Side-chain edits to an antibody Fv against a cyanobacterial HMA domain

The chemical problem at this site was to cover exposed hydrophobic side chains while accommodating the charged and polar groups among them. The target, an HMA domain-containing protein from Cyanophyceae, presented helices and neighbouring loops on which alanine, valine, leucine and isoleucine lay close to lysine, arginine and glutamate. Every structure and outcome here reflects a computed view of the interface, and none was measured in a laboratory.

Target sequence: MTLKLSVPSIGCASCIETITKAIQSVDTSAIVTGDPASKSLDIDSQLSEVKIRELIAIAGHKAA

Starting Fv: VH: EVQLVQSGAEVKKPGASVKVSCKASGYTFTFSNMHWVRQAPGQGLEWIGYIFPNIGMTTYRRKFQGRVTMTADTSTSTVYMELSSLRSEDTAVYYCARTSFIGGEIIGFEYWGQGTLVTVSS VL: DVQVTQSPSSLSASVGDRVTITCRSSQSVDDDDIVSSLSWYLHKPGKAPQLLIYEASNRASGVPDRFSGSGSGTDFTLTISSLQPEDFATYYCQQMDGKTSTFGQGTKVEIK

Computed backbone of the complex, before any changes:
């Protein structure tokens, strides 16, 4: 399943790397693509949107 | 049932280090942040930092950076907090506390360990 | 660093009294750019703190109806509608801002 989420707090590649590590720690096959300029993430994962949002929160960010 | 069980009281001399453990049970250990909070005598609660055990990611309050190290052992569901270069002001009860989530929202620290007294005296 | 200030620092009350405690944060909880929330805790000597209210107004599991929270932005209130003997404790508000957490200095509620 592919999600596109707005994450206003991402400002650099290291923010996206942290979120990616958090998601991949639960779904090792997940693909996370982020754009710091547009503050968006594209997430391809087996995890539900609720779990993805929880993992983003664990990483210190919030999806809108 | 969620339980957080901490290691026993410690007495240390100034300049030493202390390592406090927090063993978790009753939930999926790798899906939650574990926080550390202390209370010095006659003082309020003071947040120290957290660890996400799944990847070892940590964030510390600035006043503790350089003196605190948090680690996790996922095979034993245990987190550790080590505080170095101890001073008398570090005398406190240290708590571990778990963040909870409902629907992707942070609930705050719903579960706490029993606390560990660390006394720093010459 | 976010600063969180509670008022009053202590109060005396009798069983059955309505008690109000306020919390002011230096940074708005309503900022959409960060994860931010306001919580309230009860703490008794020799025991771990207990979560009462999360997200400013939601009661945590098992918390009696006499506890309520309100407020937004920088100003928040915890109300105990009818104080019970087990409610004599120190109360803390807490703001989490996505990366860090800050507790208020505490409000001690004592028996009159």
């Amino acid at each position: 399943m592919t999600l596109k989420l707005s994450v206003p707090s991402i400002g650099c590649a290291s923010c996206i790397e942290t979120i990616t590590k958090a998601i991949q720690s639960v779904d090792t096959s997940a693909i996370v693509t982020g754009d710091p300029a547009s503050k968006s993430l594209d997430i391809d994962s087996q995890l539900s949107e609720v779990k993805i949002r929880e993992l983003i929160a664990i990483a210190g960010h919030k999806a809108a | 049932e969620v339980q957080l069980v901490q290691s026993g009281a410690e007495v240390k001399k100034p300049g030493a280090s202390v390592k406090v453990s927090c063993k978790a049970s009753g939930y999926t250990f790798t899906f939650s942040n574990m926080h550390w909070v202390r209370q010095a005598p006659g003082q309020g609660l003071e947040w120290i930092g957290y660890i996400f055990p799944n990847i070892g990611m940590t964030t510390y309050r600035r006043k503790f950076q350089g003196r605190v190290t948090m680690t996790a052992d996922t095979s034993t569901s245990t987190v550790y907090m080590e505080l170095s270069s101890l001073r008398s002001e570090d005398t406190a009860v240290y708590y571990c506390a778990r963040t909870s989530f409902i629907g992707g929202e942070i609930i705050g620290f719903e579960y706490w360990g029993q606390g560990t007294l660390v006394t720093v005296s010459s | 660093d976010v600063q969180v200030t509670q008022s009053p620092s202590s109060l005396s009350a009798s069983v059955g009294d309505r008690v109000t405690i306020t919390c002011r944060s230096s940074q708005s909880v309503d900022d959409d750019d960060i994860v931010s929330s306001l919580s309230w805790y009860l703490h008794k000597p020799g025991k771990a703190p207990q979560l009462l209210i999360y997200e400013a107004s939601n009661r945590a599991s098992g918390v009696p109806d006499r506890f309520s929270g309100s407020g937004s932005g920088t100003d928040f209130t915890l109300t105990i509608s009818s104080l019970q003997p087990e409610d004599f404790a120190t109360y803390y508000c807490q703001q989490m801002d996505g990366k860090t957490s800050t507790f208020g200095q505490g409000t001690k509620v004592e028996i009159k």

The prefixes H: and L: mark the binder's heavy and light chains, and residues without a prefix belong to the target. Numbering is sequential along each chain and follows no antibody scheme.

In the starting model, H:F52 in CDR-H2 lay against A22 and I58, and H:F101 in CDR-H3 against E54 and I58. H:F31 in CDR-H1 covered V26 and K51, H:N54 in CDR-H2 hydrogen-bonded to S25, and L:V35 in CDR-L1 met the loop residues H61 and K62.

In step 1, the variant with H:F52R, H:G103K and L:V35P was predicted to bind far worse than the start. It could not be placed reliably on the target, so only the old contacts offered clues. Arginine put a charge where phenylalanine had covered nonpolar A22 and I58, a plausible cost, while proline may have distorted the loop facing H61 and K62. The starting design stayed in place.

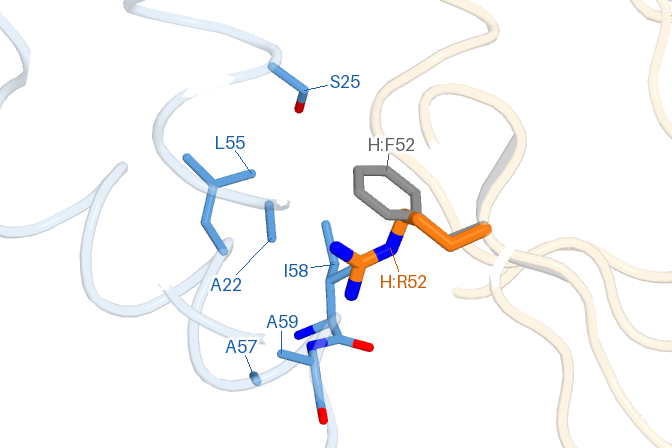
H:F52R is laid onto the earlier pose near A22, L55 and I58, with the old side chain gray, the new one orange and target residues blue. Dashes in these pictures mark polar contacts in a single prediction; some don't hold up in repeat predictions, and the text doesn't count them.

Step 2 combined H:N33Y, L:D33W and L:V35Y, and predicted affinity went sharply down. H:N33 had only grazed I58, and L:D33 had grazed P8 and S9, while L:V35 already rested against the target. Three large rings may have been more than these spaces could take together, but no dependable complex emerged to show it.

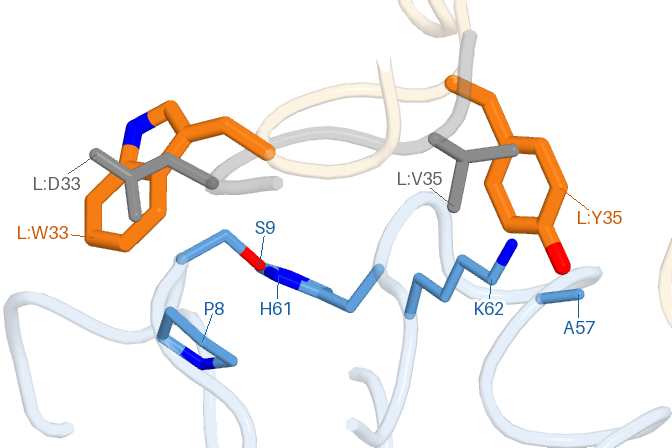
L:V35Y and L:D33W are shown with P8, S9, H61 and K62.

With H:F31I, H:N54S and H:G103I in step 3, modelled binding deteriorated greatly against the start. The variant's position on the target was uncertain. Isoleucine may have fitted V26 and K51 less well than the flat ring, and serine may have been too short to reproduce asparagine's hydrogen bonds to S25. A branched residue in place of H:G103 could also have restricted CDR-H3.

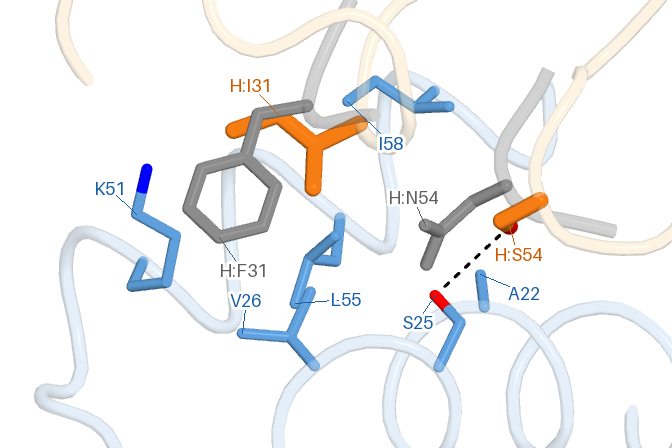
H:F31I and H:N54S appear beside S25, V26 and K51.

Where H:N54Y, H:G104Y and L:D33S were made, in step 4, computed affinity fell steeply. Again there was no trustworthy pose. One tyrosine replaced the compact amide on S25, and the other replaced a CDR-H3 glycine that skimmed V50 and E54. Crowding at either helix was a possible cause, and the start remained the best design so far.

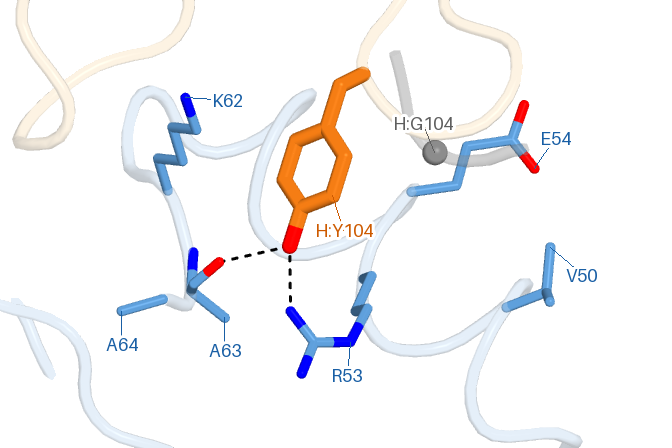
H:G104Y is drawn with V50, R53 and E54.

On the prediction for step 5, H:N33G, H:F52L and L:K99A would make binding weaker. Each edit removed side-chain bulk, the heavy-chain pair near I58 and the CDR-L3 edit near G60. Leucine kept H:52 hydrophobic but lacked the broad face that had lain on A22 and I58. Thinner packing was a reasonable inference, although the new contacts could not be assigned with confidence.

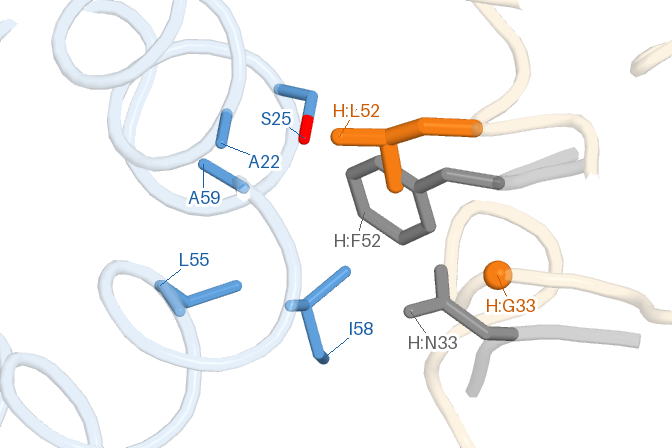
H:F52L and H:N33G are shown near A22, L55 and I58.

In step 6, the variant with H:F31E, H:G103E and L:I34V was predicted to bind better. Where phenylalanine had simply leaned on V26 and K51, H:E31 formed a salt bridge with K51, answering the lysine's charge. Elsewhere, H:Y50 gained a hydrogen bond to the backbone of I58. H:E103 only brushed V50, and L:34 had no persistent contact before or after. The salt bridge was the most visible explanation, though it was not tested alone. All three edits were carried forward.

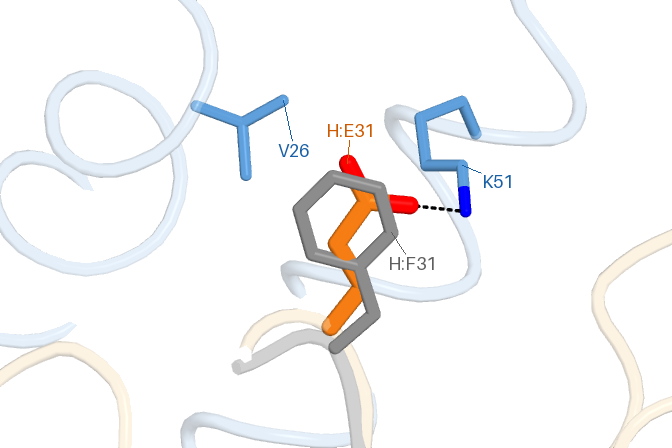
H:F31E appears with V26 and K51.

Step 7 introduced H:F101H, L:D33N and L:D97N, and predicted affinity came out far below that of the step 6 design. Histidine kept the contact with E54 but let go of I58. H:N33 and H:Y50 also lost their hold on I58, and H:M57 left T18. The light-chain edits changed little beyond removing a faint touch on G60. This suggested that a smaller, more polar ring was a poor partner for the isoleucine, and the edits were dropped.

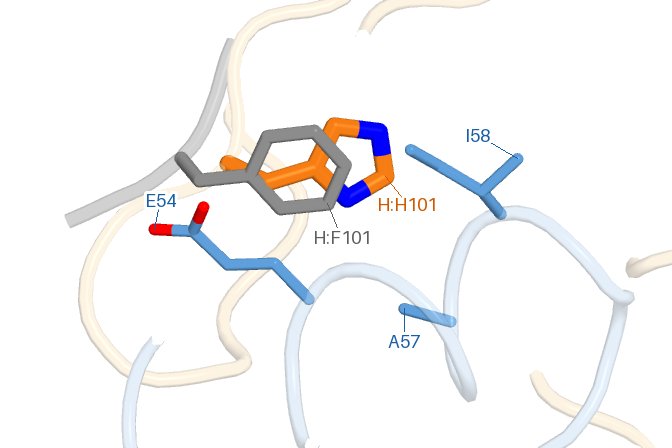
H:F101H is shown against E54, A57 and I58.

With H:S32L, H:G104E and L:V35L in step 8, modelled binding deteriorated against the best design so far. The local contacts looked attractive: H:E104 packed against V50 and R53 and formed a salt bridge with R53, while L:L35 extended to A57. H:L32 still hardly reached I58, however, and the H:Y50 backbone hydrogen bond disappeared. That loss, or the cost of replacing a flexible glycine, may have outweighed the additions.

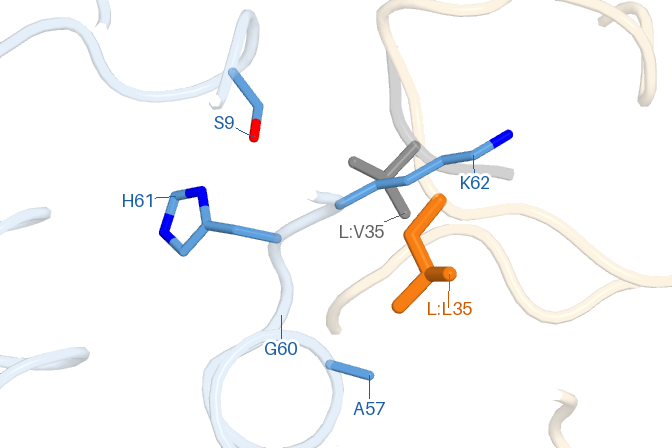
L:V35L is drawn beside A57, H61 and K62.

Where H:Y50F, H:F52H and H:G104A were made, in step 9, expected affinity dropped a long way. No reliable arrangement of the complex was found. Phenylalanine lacked the hydroxyl with which H:Y50 could bond to the I58 backbone, and histidine brought polarity to the patch at A22 and I58. Both could have loosened the same region, and a contribution from the lost glycine could not be excluded.

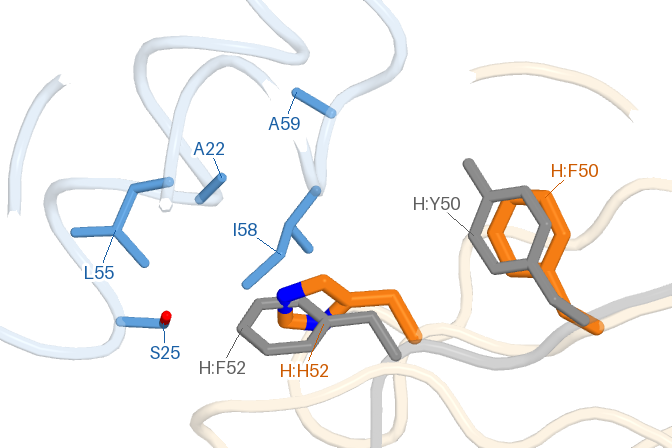
H:F52H and H:Y50F appear near A22, I58 and A59.

On the prediction for step 10, H:N33A, H:N54P and L:K99R would make binding stronger. Alanine retained the packing against I58. Proline gave up the hydrogen bonds to S25 but stayed in contact with it, and arginine reached A59 as well as G60. H:F52 additionally met L55, and H:F101 met A57. Exposed hydrogen bonds compete with water, so trading them for closer packing and perhaps a stiffer CDR-H2 may have paid. The three edits were kept together.

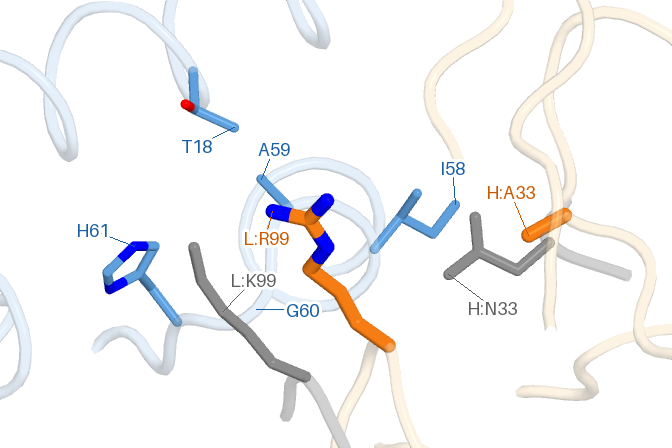
L:K99R and H:N33A are shown with I58, A59 and G60.

In step 11, the variant with H:Y50H, H:F101M and L:D32L was predicted to bind far worse than the step 10 design. Histidine lost the bond to the I58 backbone, and methionine kept E54 and I58 but not A57. L:32 merely exchanged a glancing contact with P8 for one with K62. Other packing on L55, A57 and H61 also went. New hydrogen bonds from the binder's backbone to E54 and S9 apparently could not compensate.

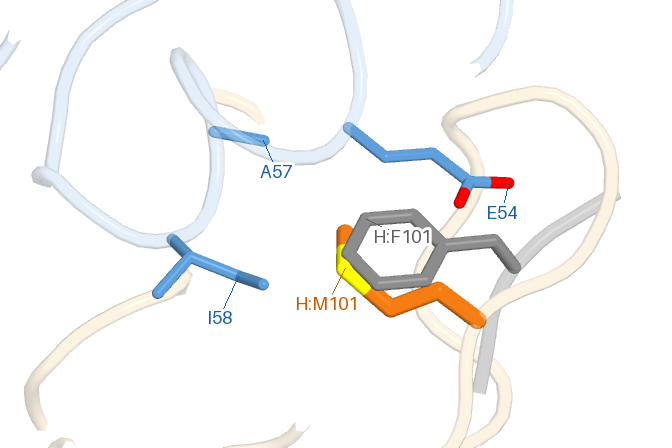
H:F101M is drawn with E54, A57 and I58.

Step 12 restored three starting residues through H:E31F, H:P54N and H:E103G, and predicted affinity went down. The hydrogen bonds to S25 returned, and L:E55 gained a salt bridge with K62, but the K51 salt bridge and the contact of H:F101 with A57 were lost. Since H:E31 had by then also been touching V26, phenylalanine offered no new partner. The result supported the retained residues as a group without ranking them.

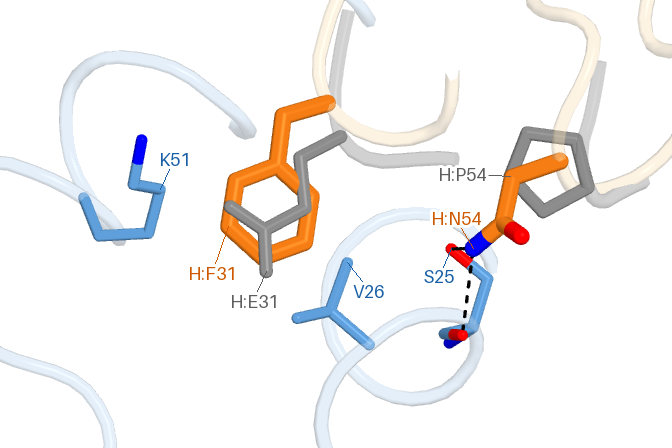
H:E31F and H:P54N appear beside S25, V26 and K51.

With H:A33N, H:P54N and L:R99Y in step 13, modelled binding deteriorated severely against the best design so far. Yet every edit added hydrogen bonding: H:N33 to the I58 backbone, H:N54 to S25, and L:Y99 to H61 and the A59 backbone. Packing was lost between H:F52 and L55 and between L:99 and A59. The contacts did not readily explain so large a fall, although the polar groups may not have repaid the cost of shedding water.

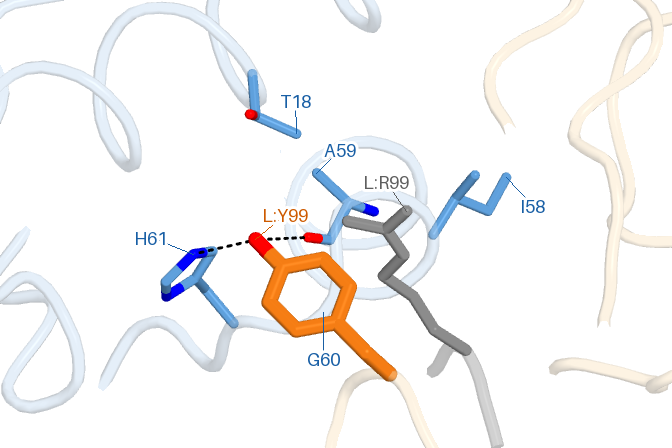
L:R99Y is shown near A59, G60 and H61.

Where L:D32Y, L:D33S and L:R99M were made, in step 14, computed affinity was roughly preserved. The two aspartates had been marginal at the P8 and S9 loop, and their replacements engaged it no better. Methionine lay on A57 and I58 where arginine had lain on A59 and G60, suggesting that one long side chain could stand in for another even without the charge. The step 10 design was retained.

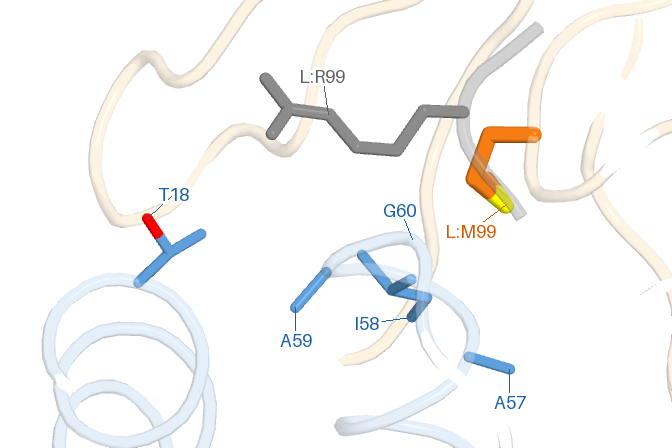
L:R99M is drawn with A57, I58, A59 and G60.

On the prediction for step 15, H:S100D, L:V29I and L:D33Y would make binding stronger. L:Y33 turned a faint contact into packing on P8 and S9, and its backbone hydrogen-bonded to S9. Aromatic rings often sit well against proline, which made this a plausible source of the gain. H:D100 and L:I29 made no lasting target contact but could have shaped their loops. L:V35 shifted from K62 toward A57 and G60, while H:F101 released A57. This variant became the best design so far.

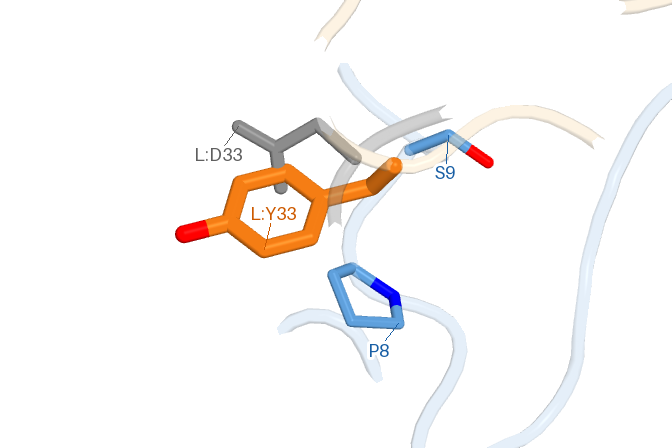
L:D33Y appears with P8 and S9.

In step 16, the variant with H:S32P, H:G104I and L:R99Y was predicted to bind far worse. Its placement was too uncertain to yield contacts. Proline near I58 and isoleucine near V50, R53 and E54 could each have constrained a heavy-chain loop, while tyrosine replaced the flexible arginine on A59 and G60. L:R99Y had now accompanied two large losses, both times alongside other edits.

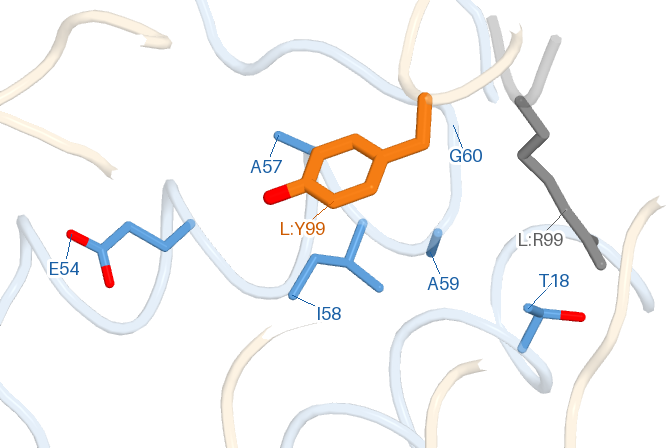
L:R99Y is laid onto the earlier pose beside I58, A59 and G60.

Step 17 brought H:E31D, H:Y50R and H:F52Y, and predicted affinity was down on the step 15 design. Aspartate kept the K51 salt bridge, and arginine kept a hydrogen bond to the I58 backbone. H:Y52 still covered A22 and I58 and gained a hydrogen bond to S25, but it lost L55, and L:Y33 lost its bond to S9. Preserving the polar links at K51 and I58 seemed insufficient when the surrounding fit changed.

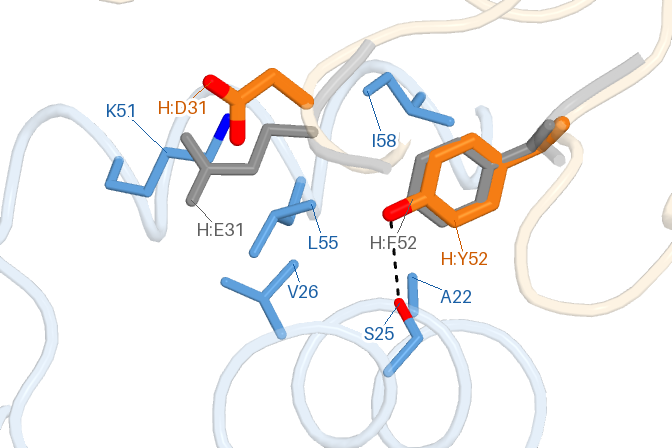
H:F52Y and H:E31D are shown with A22, S25, K51, L55 and I58.

The best design overall came from step 15. It had a confidently modelled interface and was predicted to bind far better than the start. It carried H:F31E, H:N33A, H:N54P, H:S100D, H:G103E, L:V29I, L:D33Y, L:I34V and L:K99R.

Final Fv: VH: EVQLVQSGAEVKKPGASVKVSCKASGYTFTESAMHWVRQAPGQGLEWIGYIFPPIGMTTYRRKFQGRVTMTADTSTSTVYMELSSLRSEDTAVYYCARTDFIEGEIIGFEYWGQGTLVTVSS VL: DVQVTQSPSSLSASVGDRVTITCRSSQSIDDDYVVSSLSWYLHKPGKAPQLLIYEASNRASGVPDRFSGSGSGTDFTLTISSLQPEDFATYYCQQMDGRTSTFGQGTKVEIK

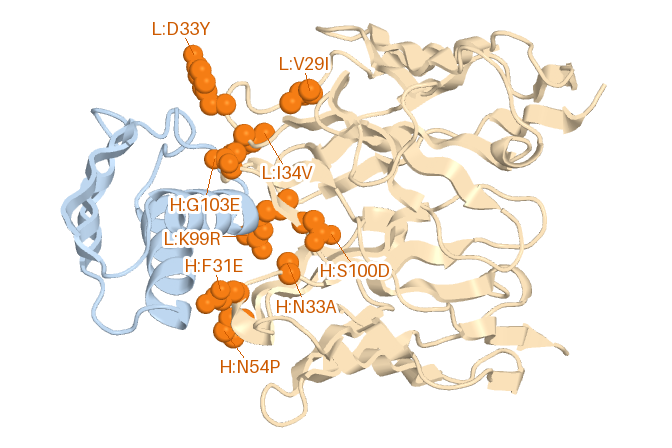
The whole final complex is shown with the target pale blue, the binder pale orange and the side chains that differ from the start as orange spheres.

The predictions favored a binder built around I58, with phenylalanine at H:52 and H:101 covering its side chain and tyrosine at H:50 bonding to its backbone. H:M57 on I58, H:I106 on A57 and H:I55 on K21 extended that packing. Around this centre they favored glutamate at H:31 for K51, a small alanine at H:33, proline at H:54 against S25, tyrosine at L:33 on P8 and S9, and a compact valine at L:35. L:99 appeared to suit a long, flexible side chain, either arginine or possibly methionine.

Because edits always came in groups, each preference remained an inference. The predictions disfavored variants that replaced the central aromatics, H:S32, H:G104 or L:V35, or that put tyrosine at L:99. Added hydrogen bonds and salt bridges accompanied better predicted binding only when the fit around I58 was also kept.